# Nanobody changes at an acidic surface of an Actinomycetes peptidase

The nanobody covered a surface of an Actinomycetes peptidase where helices bearing leucine, isoleucine and glutamate met loops rich in acidic residues. All structures and binding effects described here were computed rather than measured, so however plausible, they remain predictions.

Target sequence: MATRAEAFDDLVADTAQRFRGVLGKRWAGIEFAVEDVPPSDPAGWEDAVPLARLWPAQGPLPARIVVYRRPIETIVRGGDHVELVHEVMVEQVALLLGVDPDEVDPDRR

Starting nanobody: EVQLVESGGGLVQAGGSLRLFCAASGFTFSSYAMSWLRQAPGKRREWVALIYASGYTRYADSVKDRFTISRDNAKNTVSLQMNSLKPEDTAIYFCARILSGEILMGDGPYIYWGQGTQVTVSS

In silico complex, binder last:
């Protein structure tokens, strides 16, 4: 039986796969990751904590899209976080590619 | 081009209520998170409330349980219902289009805001 953290990781991985087509050749150069909390100020700003972040490629290191688990879980409070995870990942992919979210979101028409 | 126009501000006594509106145009409204920010005289702009494209909401602690953000995707509007108003809520209120991942970073290329609407709460 998957733990809550494992289920969240699986959701992010499954969601990331949906961008394979739009990312094309760039797919191999992007790392999708989950972290529990943002690194910059975990004890600070309770009002406005990031849900995801894009880290551009740095030399040999791939671009990295990180989804933050605990902030998202706090917002959904036991509800279904599939839509919010999808929304934030679409936004990071759109930012990476320099396009509108509608251009990369397989669910938006 | 992206346009955001705030309205509904005014003068109200402490304990009263106001409802702010933001009319959006020039983009696919239903695809973006929307936010309210405010700026009091001599203070830095601060985040007030956010509604994601998915419908989930977040609030600054100072307004939680008193303010309600909502959106109407058919009318391309976001609104802010403000109850139990306090003098410290006095500010210019701005509507903003944001990316959910950029709410804390502020100055991203996809952040747009309007001219603002003045809310004044008398004691």
């Amino acid at each position: 039986m998957a733990t809550r953290a494992e289920a969240f990781d699986d959701l992010v991985a499954d969601t990331a796969q949906r961008f394979r087509g739009v990312l094309g050749k760039r797919w191999a150069g992007i790392e999708f990751a989950v972290e529990d909390v943002p690194p910059s100020d975990p004890a600070g700003w309770e009002d406005a904590v990031p849900l995801a972040r894009l880290w551009p490629a740095q030399g040999p290191l791939p671009a990295r899209i990180v989804v933050y688990r605990r902030p998202i879980e706090t917002i959904v409070r036991g509800g279904d976080h599939v839509e919010l995870v999808h929304e934030v990942m679409v936004e990071q992919v759109a930012l990476l590619l320099g396009v509108d979210p509608d251009e990369v979101d397989p669910d938006r028409r | 081009e992206v346009q955001l126009v705030e309205s509904g501000g005014g003068l109200v006594q402490a304990g009263g209520s106001l409802r702010l509106f933001c009319a959006a145009s020039g983009f696919t409204f239903s695809s973006y998170a929307m936010s309210w920010l405010r700026q009091a005289p001599g203070k830095r702009r601060e985040w007030v409330a956010l509604i994601y494209a998915s419908g989930y909401t977040r609030y600054a602690d100072s307004v939680k349980d008193r303010f309600t953000i909502s959106r109407d995707n058919a009318k391309n509007t976001v609104s802010l219902q403000m109850n139990s108003l306090k003098p410290e809520d006095t500010a210019i209120y701005f509507c903003a289009r944001i990316l959910s991942g950029e709410i804390l970073m502020g100055d991203g290329p996809y952040i747009y805001w309007g001219q603002g609407t003045q809310v004044t709460v008398s004691s």

Residues are numbered sequentially along each chain, not by an antibody scheme, and belong to the nanobody unless labelled as the target's. Each candidate was made from and compared with the baseline, the best design up to that point.

## Arginine in place of Tyr52, phenylalanine in place of Leu99

Predicted affinity fell with these changes. Tyr52 in CDR2 had rested against target Leu51, Ile75, Leu84 and Glu87, and Leu99 in CDR3 against target Glu91. The candidate could not be placed reliably, but arginine's charge may have suited the largely hydrophobic patch poorly.

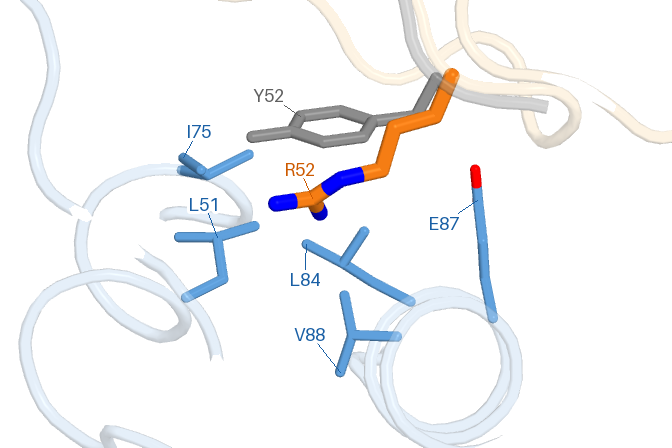
Arginine (orange) in place of Tyr52 (gray), overlaid on the baseline pose near target Leu51, Ile75, Leu84 and Glu87 (blue). In every panel, a dashed line is a polar contact in that particular model; the text goes by what most predictions agree on, which may be fewer bonds.

## Asparagine in place of both Tyr52 and Ser100

This pair was predicted to impair binding severely. Ser100 in CDR3 had hydrogen-bonded to target Glu87 and Glu91. No dependable pose emerged; asparagine may have disturbed those bonds while offering too little nonpolar surface at position 52.

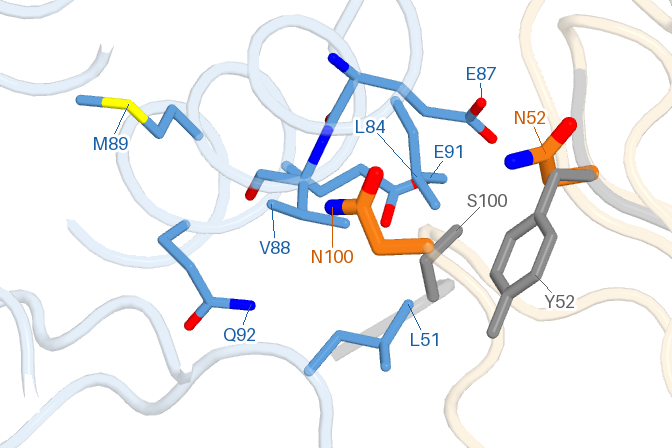
Asparagines in place of Tyr52 and Ser100, overlaid on the baseline pose near target Leu84, Glu87 and Glu91.

## Histidine in place of Tyr32, methionine in place of Tyr52

Predicted affinity decreased sharply. Tyr32 in CDR1 had hydrogen-bonded to target Asp100 and leaned on target Pro101. The new contacts were uncertain, though histidine has a shorter reach than tyrosine and methionine lacks its flat ring.

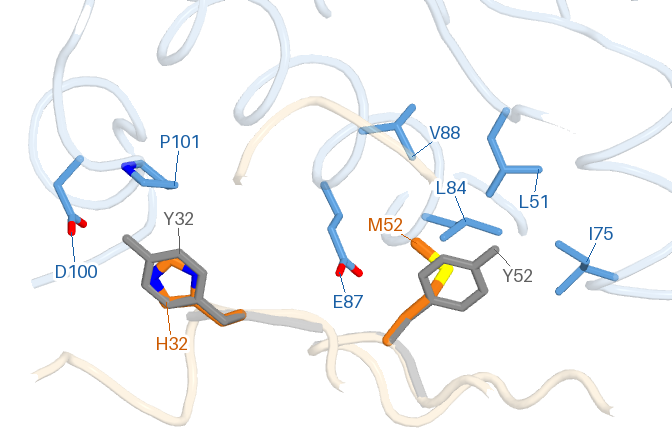
Histidine and methionine in place of Tyr32 and Tyr52, overlaid on the baseline pose near target Leu84, Asp100 and Pro101.

## Tyrosine in place of Leu99, aspartate in place of Tyr110

These CDR3 changes were predicted to impair binding. Leu99 had touched target Glu91, and Tyr110 had covered target Leu95. The candidate's pose was unclear, but aspartate plausibly traded hydrophobic contact for repulsion from an acidic surface.

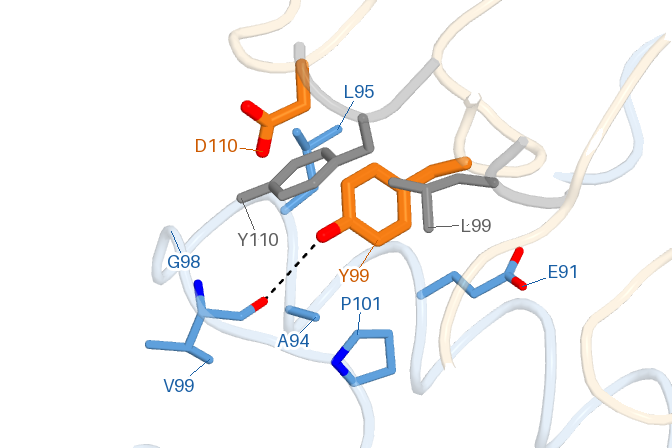
Tyrosine and aspartate in place of Leu99 and Tyr110, with target Glu91, Leu95 and Pro101.

## Tyrosine in place of Arg58, asparagine in place of Asp107

Predicted affinity fell steeply. Arg58 in CDR2 had bonded to the backbone of target Val49 and touched target Ile75, while Asp107 in CDR3 had no lasting target contact. A rigid ring may have been unable to keep that hydrogen bond, though there was no reliable pose to confirm it.

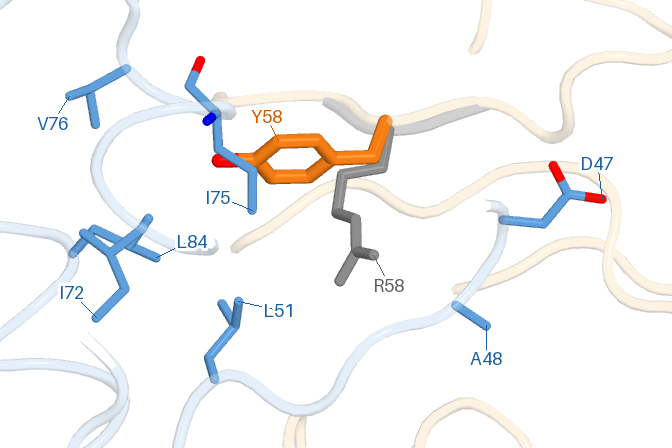
Tyrosine in place of Arg58, overlaid on the baseline pose near target Ala48 and Ile75.

## Asparagine in place of Thr28, lysine in place of Ser100

The candidate's predicted affinity decreased. Thr28 in CDR1 had hydrogen-bonded to target Asp102, and Ser100 to target Glu87 and Glu91. The new arrangement was unresolved. Despite its complementary charge, lysine may have been too long for serine's space.

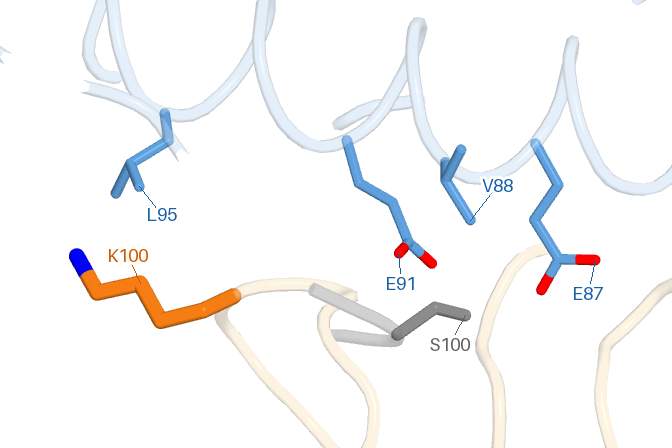
Lysine in place of Ser100, overlaid on the baseline pose near target Glu87 and Glu91.

## Alanine in place of Ser54, glycine in place of Met105

Together these were predicted to improve binding, and the candidate became the baseline. In CDR2, Ala54 gave up serine's side-chain hydrogen bond to target Glu87 but kept the backbone one, and touched target Leu84 as well as Glu83. Position 105 in CDR3 made no consistent target contact before or after.

Elsewhere, Ser31 gained a hydrogen bond to target Arg108 and Ser100 settled against target Glu87, while Arg58 lost its bond to target Val49. Alanine's nonpolar methyl or a more flexible CDR3 could have helped.

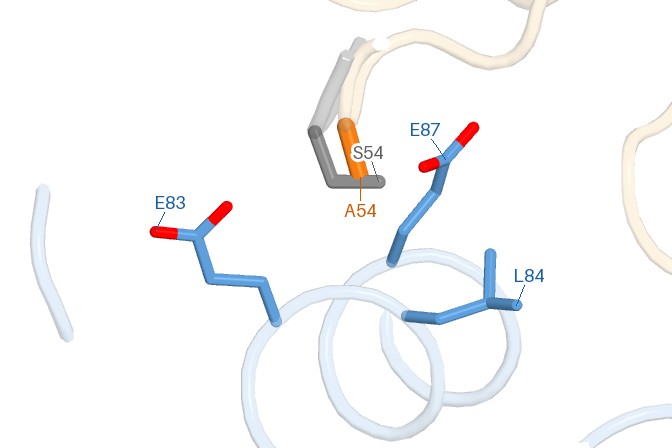
Alanine in place of Ser54, with target Glu83, Leu84 and Glu87.

## Glutamine in place of Arg58, serine in place of Gly106

Predicted affinity rose markedly, and both changes joined the baseline. Arg58 had been touching only target Ile75. Glutamine kept that contact, added target Ala48 and Val49, and restored the hydrogen bond to the latter's backbone, suggesting that a shorter, neutral side chain fitted this loop well.

Position 106 in CDR3 still had no steady partner, although serine may have shaped the loop. Tyr56 gained contact with target Leu84 and Leu99 with target Pro101, while residues 52 to 54 lost some packing.

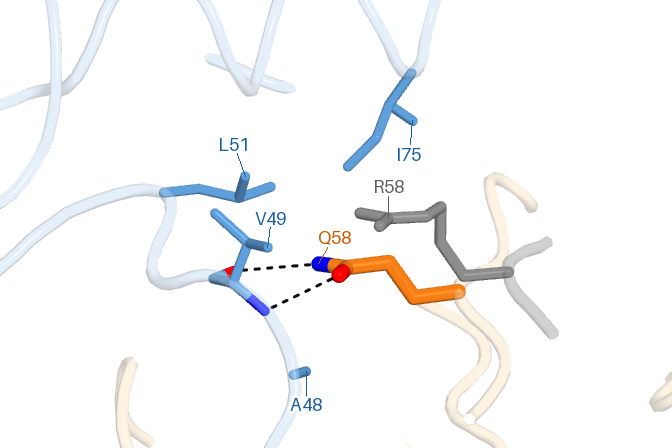
Glutamine in place of Arg58, with target Ala48, Val49 and Ile75.

## Glycine in place of Tyr56, proline in place of Gly101

These changes were predicted to impair binding greatly. Tyr56 in CDR2 had covered target Ile75, Val76 and Leu84 and bonded to the backbone of target Asp80; Gly101 in CDR3 had only grazed the target. No trustworthy pose resulted, but glycine presumably left the patch bare, and proline may have strained CDR3.

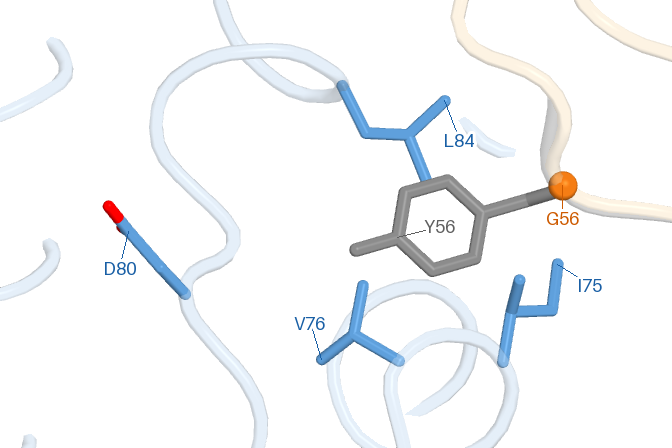
Glycine in place of Tyr56, overlaid on the baseline pose near target Ile75, Val76, Asp80 and Leu84.

## Valine in place of Tyr32, arginine in place of Leu104

Predicted affinity fell, and the nanobody shifted on the target. Valine lost tyrosine's contacts with target Asp100 and Pro101. In CDR3, Leu104 had touched target Glu46, whereas arginine lay against target Arg53 and Trp55 and made a backbone hydrogen bond with target Leu54. The lost CDR1 contacts and the neighbouring positive charges may have outweighed these gains.

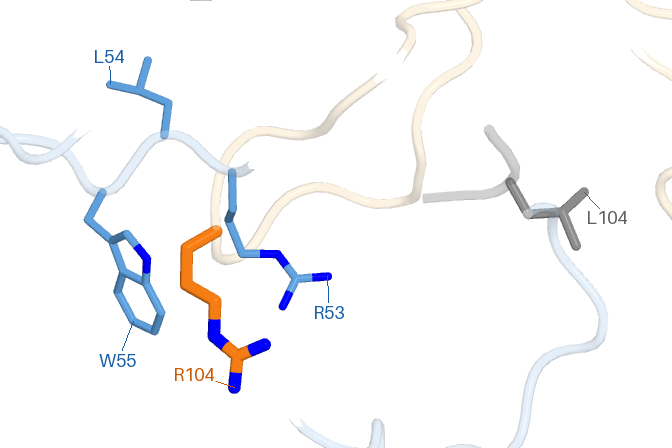
Arginine in place of Leu104, with the baseline overlaid on the new pose near target Arg53, Leu54 and Trp55.

## Tyrosine in place of Ser31, asparagine in place of Ala54

A large decrease in predicted affinity followed. Ser31 in CDR1 had brushed target Pro101 and Asp102, and Ala54 had sat against target Glu83 while bonding to target Glu87. Both replacements were bulkier, so crowding was possible, but the pose was too uncertain to tell.

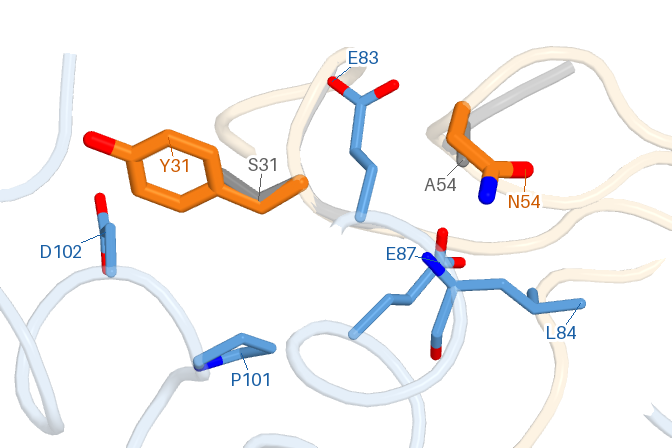
Tyrosine and asparagine in place of Ser31 and Ala54, overlaid on the baseline pose near target Glu83, Glu87 and Asp102.

## Glycine in place of Ala33, phenylalanine in place of Leu99

Predicted affinity fell substantially. Position 33 in CDR1 made only glancing contact in either form. Phenylalanine kept leucine's contacts with target Glu91 and Pro101 and reached target Leu95, which Tyr110 lost. The rings may have competed, or glycine may have loosened CDR1; the contacts did not explain so large an effect.

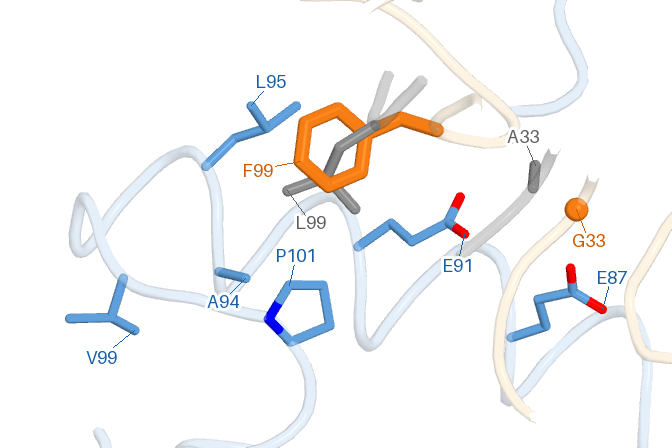
Glycine and phenylalanine in place of Ala33 and Leu99, with target Glu87, Glu91, Leu95 and Pro101.

## Serine in place of Ala54, aspartate in place of Tyr110

This combination was predicted to impair binding strongly. Serine regained its hydrogen bond to target Glu87. However, Tyr110 had lain against target Leu95 and bonded to the backbone of target Ala94, Gly98 and Val99, whereas aspartate merely skimmed target Leu95. That loss was the likelier main cause.

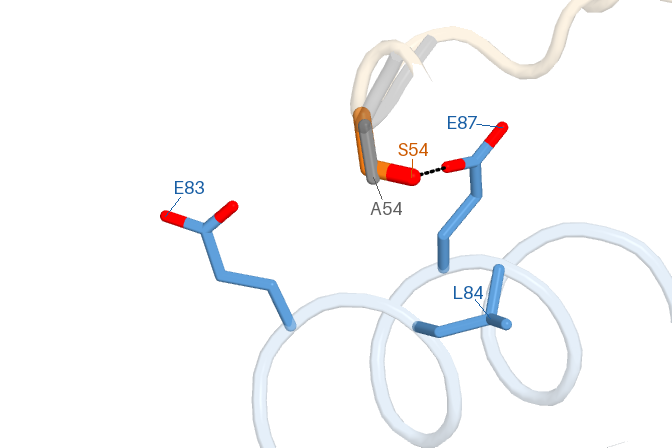
Serine in place of Ala54, with target Glu83, Leu84 and Glu87.

## Phenylalanine in place of Gly101, asparagine in place of Ile103

Predicted affinity decreased greatly. Phenylalanine met target Ala48, where glycine had scarcely reached the target, and position 103 exchanged a backbone hydrogen bond to target Asp47 for contact with target Leu95. Tyr110 also lost its bond to target Val99, suggesting an unfavorable rearrangement of CDR3.

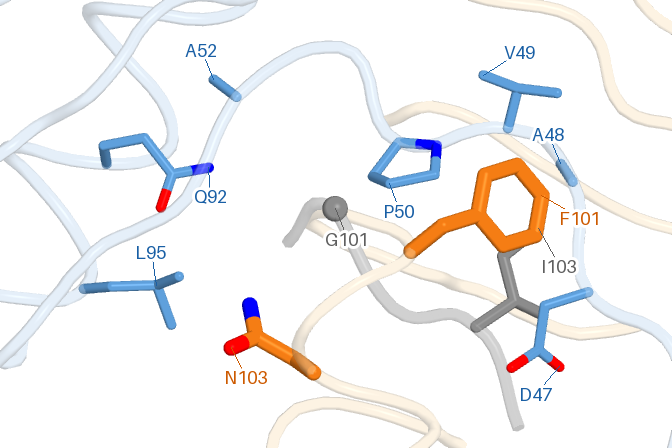
Phenylalanine and asparagine in place of Gly101 and Ile103, with target Asp47, Ala48 and Leu95.

## Phenylalanine in place of Tyr52, asparagine in place of Leu104

Here predicted affinity fell sharply. Phenylalanine kept tyrosine's contacts and added target Ile75. Position 104 moved from target Glu46 to target Ala48, while Gln58 lost both its contact with that alanine and its hydrogen bond to target Val49. Disruption at this loop may have mattered more than the missing hydroxyl.

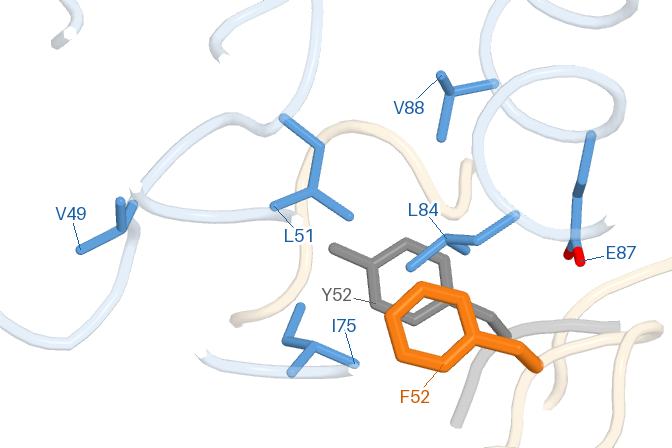
Phenylalanine in place of Tyr52, with target Leu51, Ile75, Leu84 and Glu87.

## Aspartate in place of Tyr52, glycine in place of Leu104

The two changes were predicted to impair binding severely. Tyr52 had contacted target Leu51, Leu84 and Glu87, and Leu104 target Glu46. No convincing pose was found, but both changes removed packing surface, and aspartate probably faced repulsion from target Glu87.

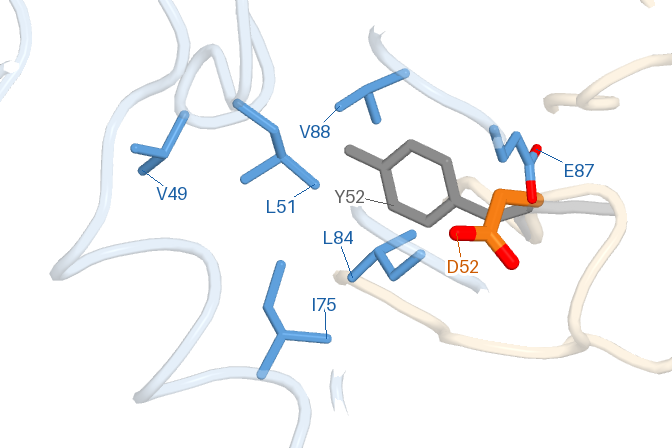
Aspartate in place of Tyr52, overlaid on the baseline pose near target Leu51, Leu84 and Glu87.

## The resulting design and the target's preferences

The best design carried alanine in place of Ser54, glutamine in place of Arg58, glycine in place of Met105 and serine in place of Gly106. Its interface was modelled with confidence, and its predicted affinity was far above the starting nanobody's.

Final nanobody: EVQLVESGGGLVQAGGSLRLFCAASGFTFSSYAMSWLRQAPGKRREWVALIYAAGYTQYADSVKDRFTISRDNAKNTVSLQMNSLKPEDTAIYFCARILSGEILGSDGPYIYWGQGTQVTVSS

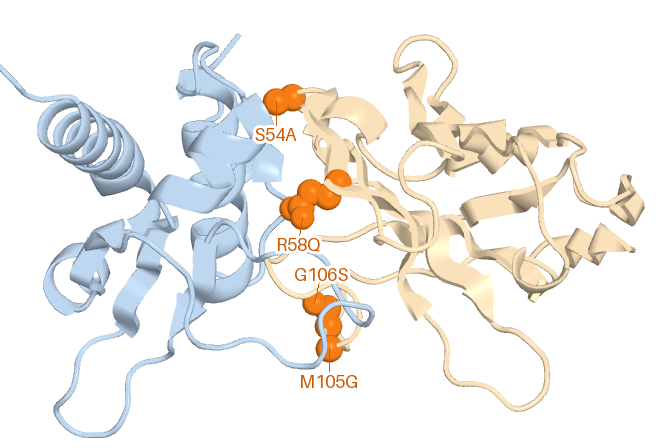
The final complex, with the target pale blue, the nanobody pale orange and the changed side chains as orange spheres.

The predictions favored aromatic rings at positions 52 and 56, over the hydrophobic patch of target Leu51, Ile75, Val76 and Leu84. They also favored tyrosines at 32 and 110, which combined packing with hydrogen bonds along target Ala94 to Pro101. Around these, they preferred a small alanine at 54, a neutral glutamine at 58 reaching the target backbone, and leucines at 99 and 104. Thr28 and the Ile103 backbone bonded to target Asp102 and Asp47, respectively. In the framework, Trp47 lay against target Asp47 and Ala48, and Arg44 formed a salt bridge with target Glu46.

The predictions disfavored candidates that removed those rings, put aspartate at 52 or 110, enlarged residues 99 to 101, or replaced Leu104. Even on this acidic surface, no candidate introducing lysine or arginine was predicted to improve binding. Because all changes came in pairs, each single-position preference remained an inference.